# Fitting a helical minibinder to a β-barrel surface

A β-sheet poses an awkward problem for a binder: its side chains form a broad surface on which greasy groups can sit beside polar ones, and covering the former risks stripping water from the latter. This site, on a TonB-dependent receptor-like beta-barrel domain-containing protein from an Acidobacteriota bacterium, mixed both kinds across several strands and adjoining loops. The starting design was a 63-residue minibinder with two helices.

Target sequence, possibly one domain of the protein: MNANYNSLGVKFSRRFSRGLTYLVGYTWSKAIDSGSGIRTLGADTLFPQNSYCLSCERSLSIFDVNHRFVTSLLYELPLGKGKTFLNQGGLVNALLGGWQLSSIITIQSGFPLTVQDGNVSLAGGFFDRPDATGISTELARGQRTTDQWFNTAAYIQQADGTFGNVGRNTVIGPGITNWDFSTLKDFHFTEGKYLQFRFEAFNILNHPIWGDPDTYFPDNTFGKIRSTRIDMRQLQFGLKFVF

Starting binder: SYEELENRGFRIEEKMFGTLLRIYRLEKNPDRSEEEEARLERLRREHERYDRELEEVLREMSQ

Co-folded model of the target and the binder:
């Protein structure tokens, strides 16, 4: 398997204001190989259609994520002793002071996908790709929907007994957005002893996880996203005693 | 140092990205095997660990 990898990372961190700290990471990357790995994880399992022409198989890797953005932030609420609001000691400070909020937000491009049409070549591999019609595989900006995720008019079945000329990994699936949120408070007994309360919400907005479009030509659902999984906000509570 | 904390934080963010990618690939298959479900659970715990490590780095950077 031949592979090329290029990447550019931009990192930014600063404290904008009192109580706010953050890290921002952005990565652009591009990976090209002649065959993506064989996987048993329920992810894409892609084989070259013609093992005798590996240059014909060069394409984006199934691990290629063109744009990756992650940011993490922590914010201390301005409540309690020494803060802007409710600046008093005693029970008010013990209950309302020292609260922290944190967020980790991830936004990323979708995975590359391969359009296939089975065994038209009769080579027995069942990973053939169709021919290109010459029309762009991408839809115009804003025209992508769950009913048509890519330009299905870009594909036509190749002649029987032949391999098609469409490359591997020419369609990009839906991107991912994830927001993890937490809040935390330390209840201090002494300088070195405290009880920590934590609440965590993973994927707090409960964004649907869009399935990949049907890339099997010529299914009647070709180009359509048929699976929308609304997963997986996970809530957790924790108590930790530190001494 | 502060720079060491920043670099550690960015390294954790990169690892979380990898973990989230693996989770996403498994989650898009609703008919996961028992082995795939177990792997998904391990990856979710790994993600939670990175979340907490990253939060701790941010707390240290805030001091």
């Amino acid at each position: 398997m031949n592979a090329n990898y290029n990447s550019l990372g931009v990192k930014f961190s600063r404290r904008f204001s009192r109580g706010l700290t953050y890290l921002v990471g952005y990565t652009w990357s591009k990976a090209i190989d002649s065959g993506s790995g064989i996987r048993t994880l329920g992810a894409d399992t892609l084989f070259p259609q013609n093992s005798y022409c590996l240059s014909c198989e060069r394409s984006l890797s199934i691990f290629d994520v063109n744009h990756r953005f992650v940011t993490s932030l922590l914010y201390e609420l301005p409540l309690g002793k020494g803060k802007t609001f409710l600046n008093q000691g005693g029970l008010v400070n013990a209950l309302l002071g020292g609260w922290q909020l944190s967020s980790i937000i991830t936004i990323q491009s979708g995975f590359p996908l391969t359009v296939q049409d089975g065994n038209v070549s009769l080579a027995g591999g069942f990973f053939d790709r169709p021919d290109a019609t010459g029309i762009s595989t991408e839809l115009a900006r804003g025209q992508r929907t769950t009913d048509q995720w890519f330009n299905t008019a870009a594909y036509i079945q190749q002649a029987d007994g032949t391999f098609g000329n469409v490359g591997r990994n020419t369609v990009i699936g839906p991107g991912i957005t994830n927001w993890d949120f937490s809040t935390l408070k330390d209840f201090h007994f002494t300088e070195g002893k405290y009880l920590q309360f934590r609440f965590e919400a993973f994927n707090i907005l409960n964004h649907p996880i869009w399935g990949d479009p049907d890339t099997y030509f010529p299914d009647n659902t070709f180009g359509k996203i048929r699976s929308t999984r609304i997963d997986m906000r996970q809530l957790q509570f924790g108590l930790k005693f530190v001494f | 140092s502060y720079e060491e904390l920043e670099n550690r934080g960015f390294r954790i963010e990169e690892k979380m990205f990898g973990t989230l990618l693996r989770i996403y690939r498994l989650e898009k298959n609703p008919d996961r095997s028992e082995e795939e479900e177990a792997r998904l659970e391990r990856l979710r715990r790994e993600h939670e660990r990175y979340d907490r490590e990253l939060e701790e780095v941010l707390r240290e950077m805030s001091q």

All structures, and every verdict on whether a mutation helped, hurt or left binding alone, were computed rather than measured. Each round was compared with the parent, the best design up to that point.

## Round 1: F10H

F10H was predicted to impair binding severely. In the parent, Phe10 on the binder's first helix lay against target Lys11, Ser13 and Leu23. The mutant could not be placed on the target with confidence. Histidine keeps a flat ring but is smaller and more polar, so it probably made a poorer partner for the leucine and the lysine's hydrocarbon stem.

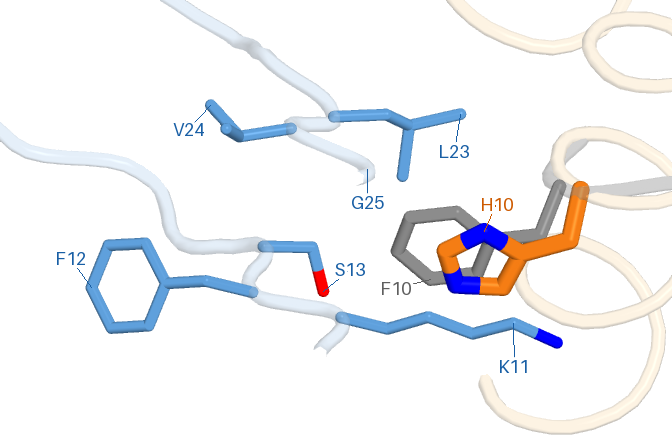
F10H overlaid on the parent's pose near target Lys11, Ser13 and Leu23, with the old side chain gray, the new one orange and target residues blue. The close-ups each come from a single predicted structure, whose polar contacts are dashed; the text counts only contacts that most of the models share.

## Round 2: R59E

The charge reversal R59E greatly impaired predicted binding. Arg59, late in the binder's second helix, had touched target Leu74, hydrogen-bonded to Gln100 and formed a salt bridge with Asp186. No reliable complex emerged for the mutant. A likely cause was that glutamate turned attraction to the aspartate into repulsion.

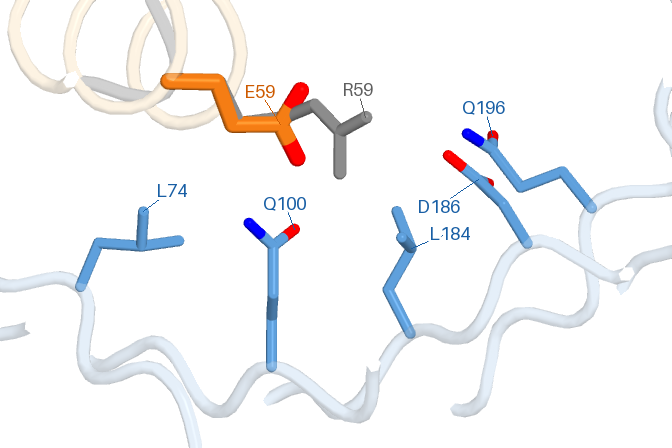
R59E laid onto the parent's pose beside target Leu74, Gln100 and Asp186.

## Round 3: Y24F

Although Y24F removed only a hydroxyl, it was predicted to impair binding sharply. Binder Tyr24, in the first helix, had rested on target Ile176 and Ile209, and the mutant's placement was uncertain. Phenylalanine should be able to make the same nonpolar contacts, so they did not explain the loss.

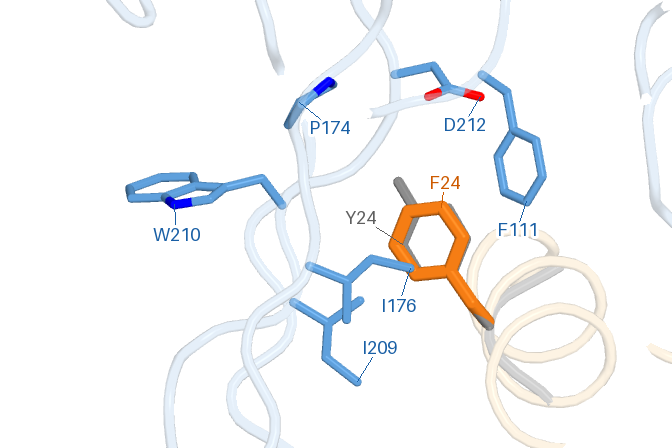
Y24F on the parent's pose, with target Ile176, Ile209 and Asp212.

## Round 4: E13M

Modelled binding was badly impaired by E13M. From the first helix, binder Glu13 had touched target Val70 and hydrogen-bonded to both the side chain and backbone of Ser72. The mutant had no dependable binding geometry. Methionine could suit the valine, but it presumably could not replace the carboxylate as a hydrogen-bond acceptor.

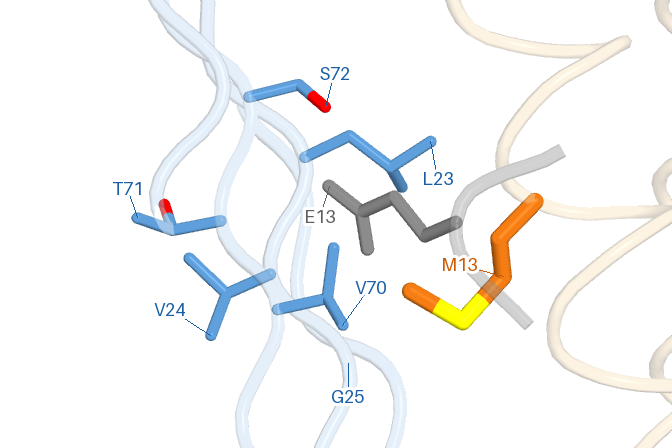
E13M beside target Leu23, Val70 and Ser72.

## Round 5: F17Y

F17Y was computed to impair binding by a wide margin. Binder Phe17, midway along the first helix, had sat against target Val65, Arg68 and Gln108. The added hydroxyl may have been too bulky or too costly to bury there, though without a trustworthy mutant pose this remained a guess.

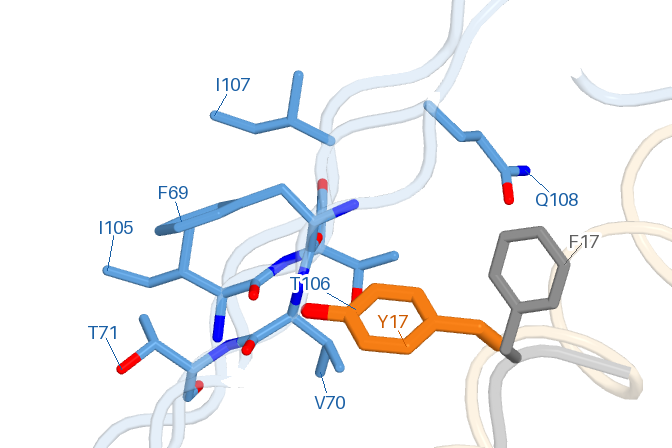
F17Y superimposed on the parent's pose near target Val70, Thr106 and Gln108.

## Round 6: S62E

With S62E, predicted binding was heavily impaired. Ser62, near the binder's C-terminus, had only grazed target Thr21 and Leu74, whereas the new glutamate lay close to target Glu76. Farther away, binder Glu13 lost its hydrogen bond to the target Ser72 backbone, and binder Phe17 and Leu21 lost touch with target Val65 and Gln108, respectively. Repulsion at the edge may have disturbed the seating of the whole binder.

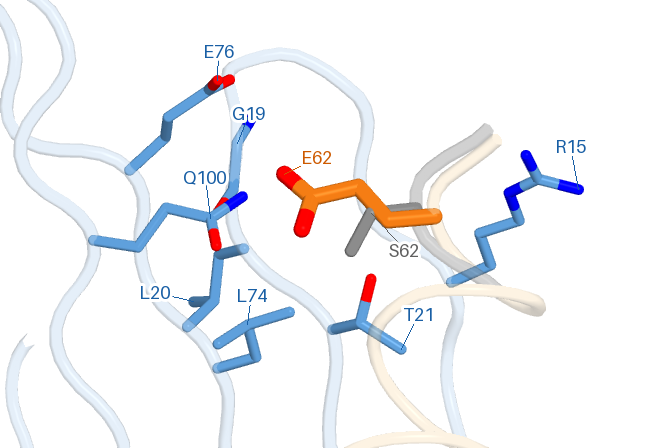
S62E with target Thr21, Leu74 and Glu76.

## Round 7: M16W

M16W was expected to impair binding greatly. Met16 in the binder's first helix had leaned on target Ile104, and the tryptophan variant found no convincing pose. A flexible methionine can adapt to a branched neighbour, while the large, rigid indole probably lacked room.

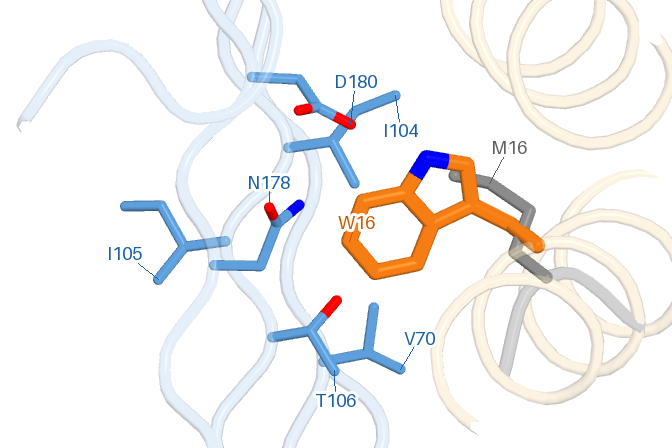
M16W placed on the parent's pose near target Val70, Ile104 and Thr106.

## Round 8: F17I

F17I strongly impaired computed binding. The ring of binder Phe17 had met target Val65, Arg68 and Gln108, but the mutant was too uncertainly positioned to assign contacts. The shorter, branched isoleucine may have fitted poorly with the helix seated as it was in this parent.

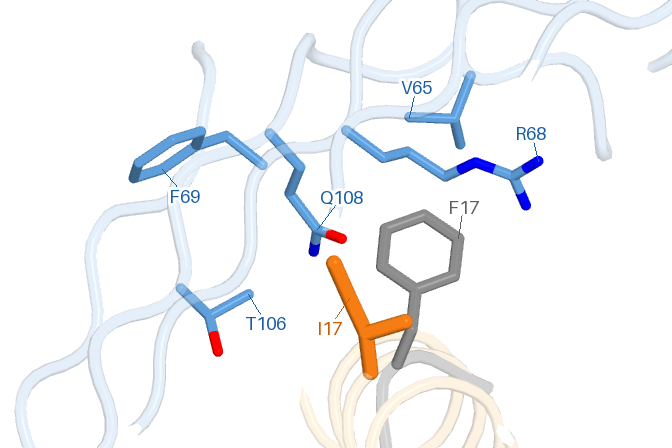
F17I overlaid on the parent's pose among target Val65, Arg68 and Gln108.

## Round 9: R25V

The prediction for R25V was a large impairment of binding. Binder Arg25, late in the first helix, had hydrogen-bonded to the backbone of target Ile62 and lain against Phe111, both in loops. No clear pose was found for the mutant. Valine plausibly lacked the reach and polar tip to engage these loops.

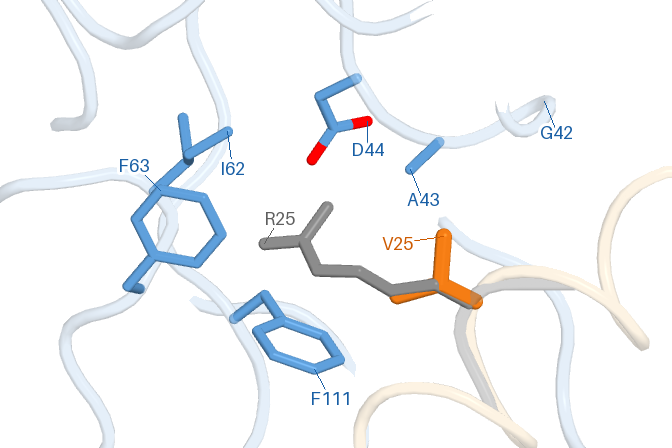
R25V on the parent's pose, with target Ile62, Phe63 and Phe111.

## Round 10: E6L

E6L was predicted to impair binding severely, leaving the starting design as the parent. Binder Glu6, early in the first helix, had touched and hydrogen-bonded to target Ser13. The mutant could not be positioned reliably. Leucine offers similar bulk without an acceptor, which suggested that the hydrogen bond mattered.

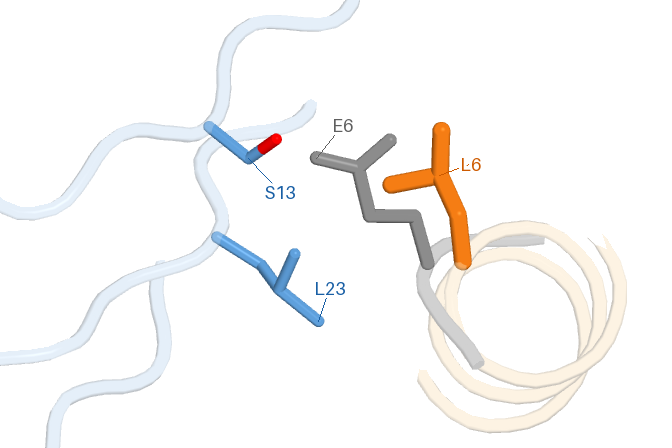
E6L laid onto the parent's pose near target Ser13 and Leu23.

## Round 11: E55V

E55V was predicted to improve binding, and the mutant became the parent. In the second helix, binder Glu55 had touched target Ser102, hydrogen-bonded to Ser182 and formed a salt bridge with Arg198. Valine kept only the Ser102 contact, and the binder shifted.

Binder Tyr2 gained hydrogen bonds to the backbone of target Arg14 and Arg15, and binder Tyr24 gained one to target Asp212. In exchange, binder Phe10 left target Ser13, binder Met16 left target Ile104, and binder Glu13 lost its bond to the target Ser72 backbone. The glutamate's polar contacts may not have repaid the cost of shedding water, or the benefit may have come from the new seating.

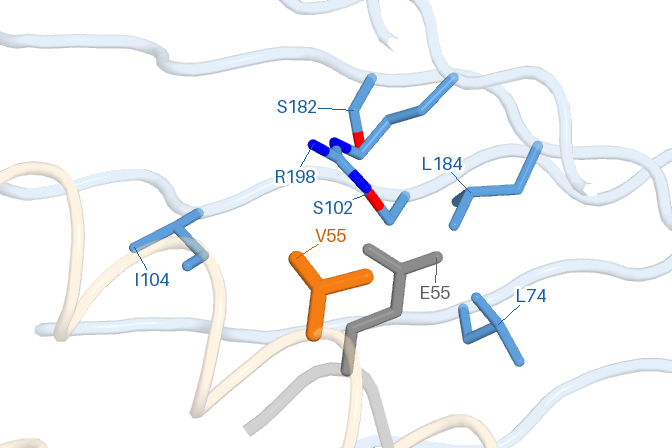
E55V with target Ser102, Ser182, Leu184 and Arg198.

## Round 12: E6R

On the new parent, E6R drastically impaired modelled binding. Binder Glu6 had kept its hydrogen bond to target Ser13 through the shift, and the arginine variant had no credible pose. Arginine is longer, positive and a donor. Together with E6L, this pointed to a need for an acceptor or a negative charge here.

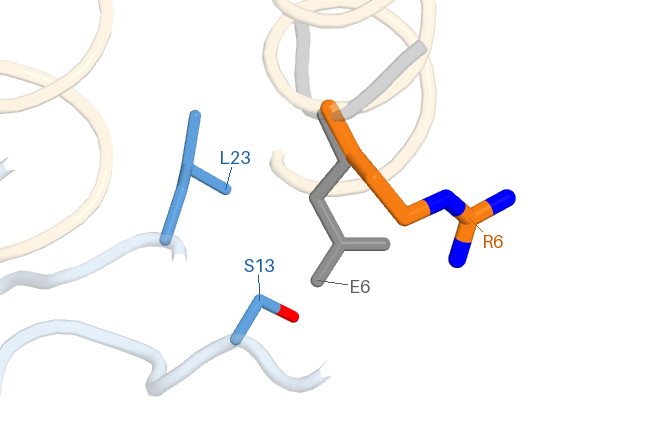
E6R superimposed on the parent's pose beside target Ser13 and Leu23.

## Round 13: L20P

L20P left predicted binding about the same and was not kept. Binder Leu20 had rested on target Ile176, while proline made no consistent contact. Binder Glu13 picked up target Leu23, binder Phe17 traded target Val65 for Phe69 and Val70, and binder Tyr2 lost its hydrogen bonds to the target backbone. These changes may have balanced out. Proline usually strains a helix, so its tolerance within the first helix deserved caution.

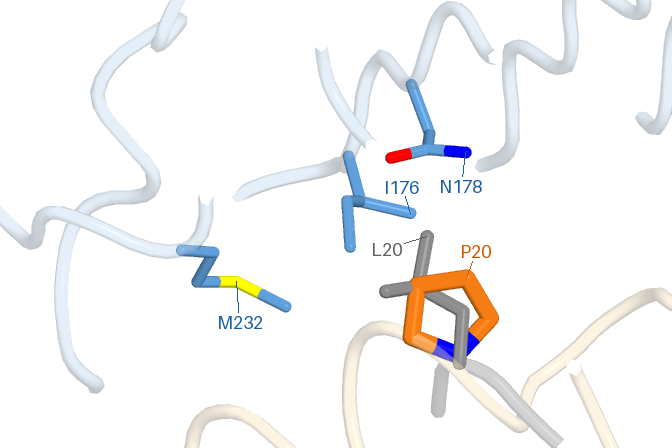
L20P near target Ile176, Asn178 and Met232, with the parent binder laid onto the new pose.

## Round 14: L54I

Computed binding was essentially unchanged by L54I, and the parent stayed. Leu54 in the binder's second helix had touched target Ser72 and Ile104. Isoleucine retained only Ile104, while nearby binder Leu58 gained contacts with target Thr21 and Tyr22. Either hydrophobic isomer seemed adequate.

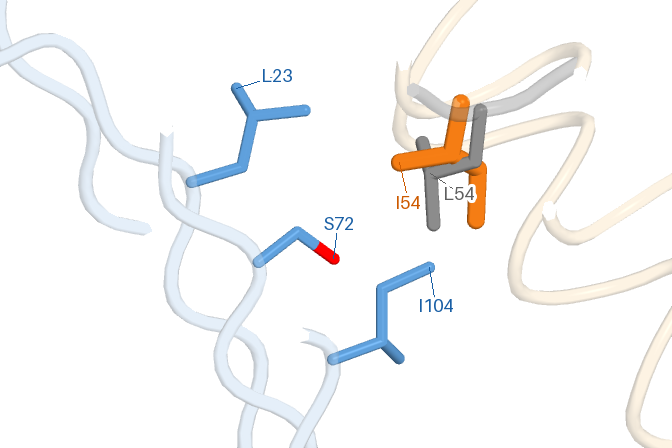
L54I with target Leu23, Ser72 and Ile104.

## Round 15: R25Q

R25Q was predicted to preserve binding and was not carried forward. In this parent, binder Arg25 lay against target Thr40 and Phe63, and glutamine kept the Phe63 contact. A positive charge thus appeared dispensable in this pose. Glutamine's length and polarity might explain why it fared better than valine, but the two were tested on different parents.

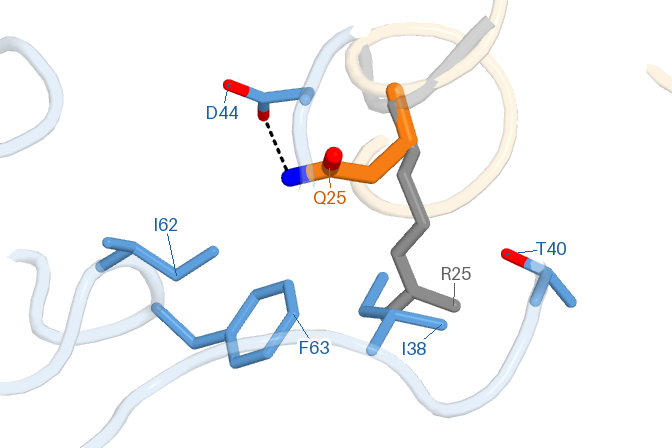
R25Q beside target Thr40, Ile62 and Phe63.

## Round 16: F17I

F17I, now made on the parent carrying E55V, was predicted to improve binding and was kept. Binder Phe17 had contacted target Val65 and Arg68, whereas isoleucine met Arg68 and Gln108. Along the same helix, binder Met16, Leu20 and Leu21 gained contacts with target Ile104, Thr106 and Val65, respectively. Binder Tyr24 lost its hydrogen bond to target Asp212 and its packing against Asp212 and Arg229.

The smaller side chain may have let the middle of the helix settle onto the sheet. The same mutation had been very harmful in round 8, and the parents differed only at position 55, so its predicted benefit depended on E55V.

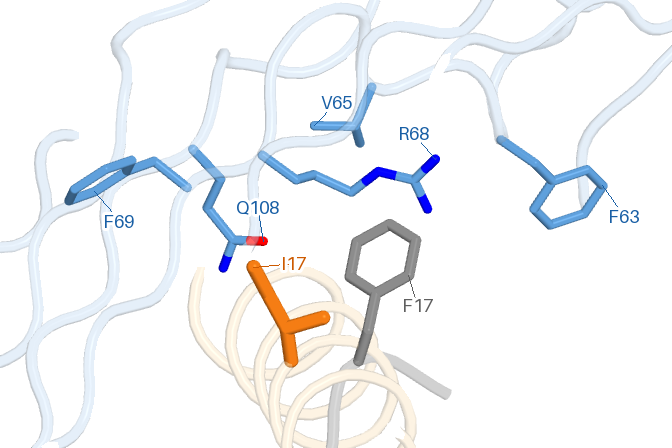
F17I among target Val65, Arg68 and Gln108.

## The final design and what the target wanted

The best design overall was E55V+F17I, with better predicted binding than the start and a confidently modelled interface.

Final binder: SYEELENRGFRIEEKMIGTLLRIYRLEKNPDRSEEEEARLERLRREHERYDRELVEVLREMSQ

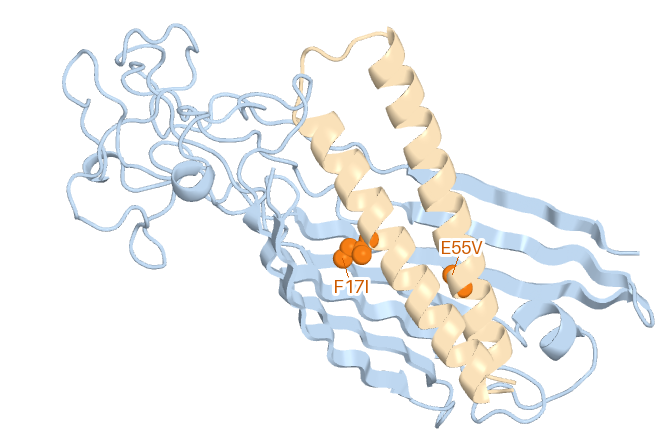
The whole final complex, with the target pale blue, the binder pale orange and the side chains changed by E55V+F17I as orange spheres.

The predictions favored a hydrophobic face spanning both helices. On the first, binder Phe10 covered target Leu23, while binder Met16, Ile17 and Leu21 lay across target Ile104, Gln108 and Val65. On the second, binder Leu54, Val55 and Leu58 met target Ile104, Leu184 and Leu74, respectively. Compact branched side chains were preferred at binder positions 55 and 17, the latter only with Val55 present.

Around that face, the predictions favored keeping specific polar groups: binder Glu6 and Glu13 as acceptors for target Ser13 and Ser72, and binder Arg59 as a positive partner for target Asp186. Tyrosine was preferred to phenylalanine at binder position 24, where in the final model it hydrogen-bonded to target Asn178. Binder positions 20, 25 and 54 each tolerated a substitution on the E55V parent without gaining from it.

The binder changes to avoid, by these predictions, were a more polar ring at 10, added bulk at 16 or 17, loss of the carboxylates at 6 and 13, and a short nonpolar residue at 25. Acidic side chains at 59 or 62, near target Asp186 and Glu76, were also disfavored. Most of these were tested on a single parent, and position 17 showed that a preference could reverse after a mutation elsewhere.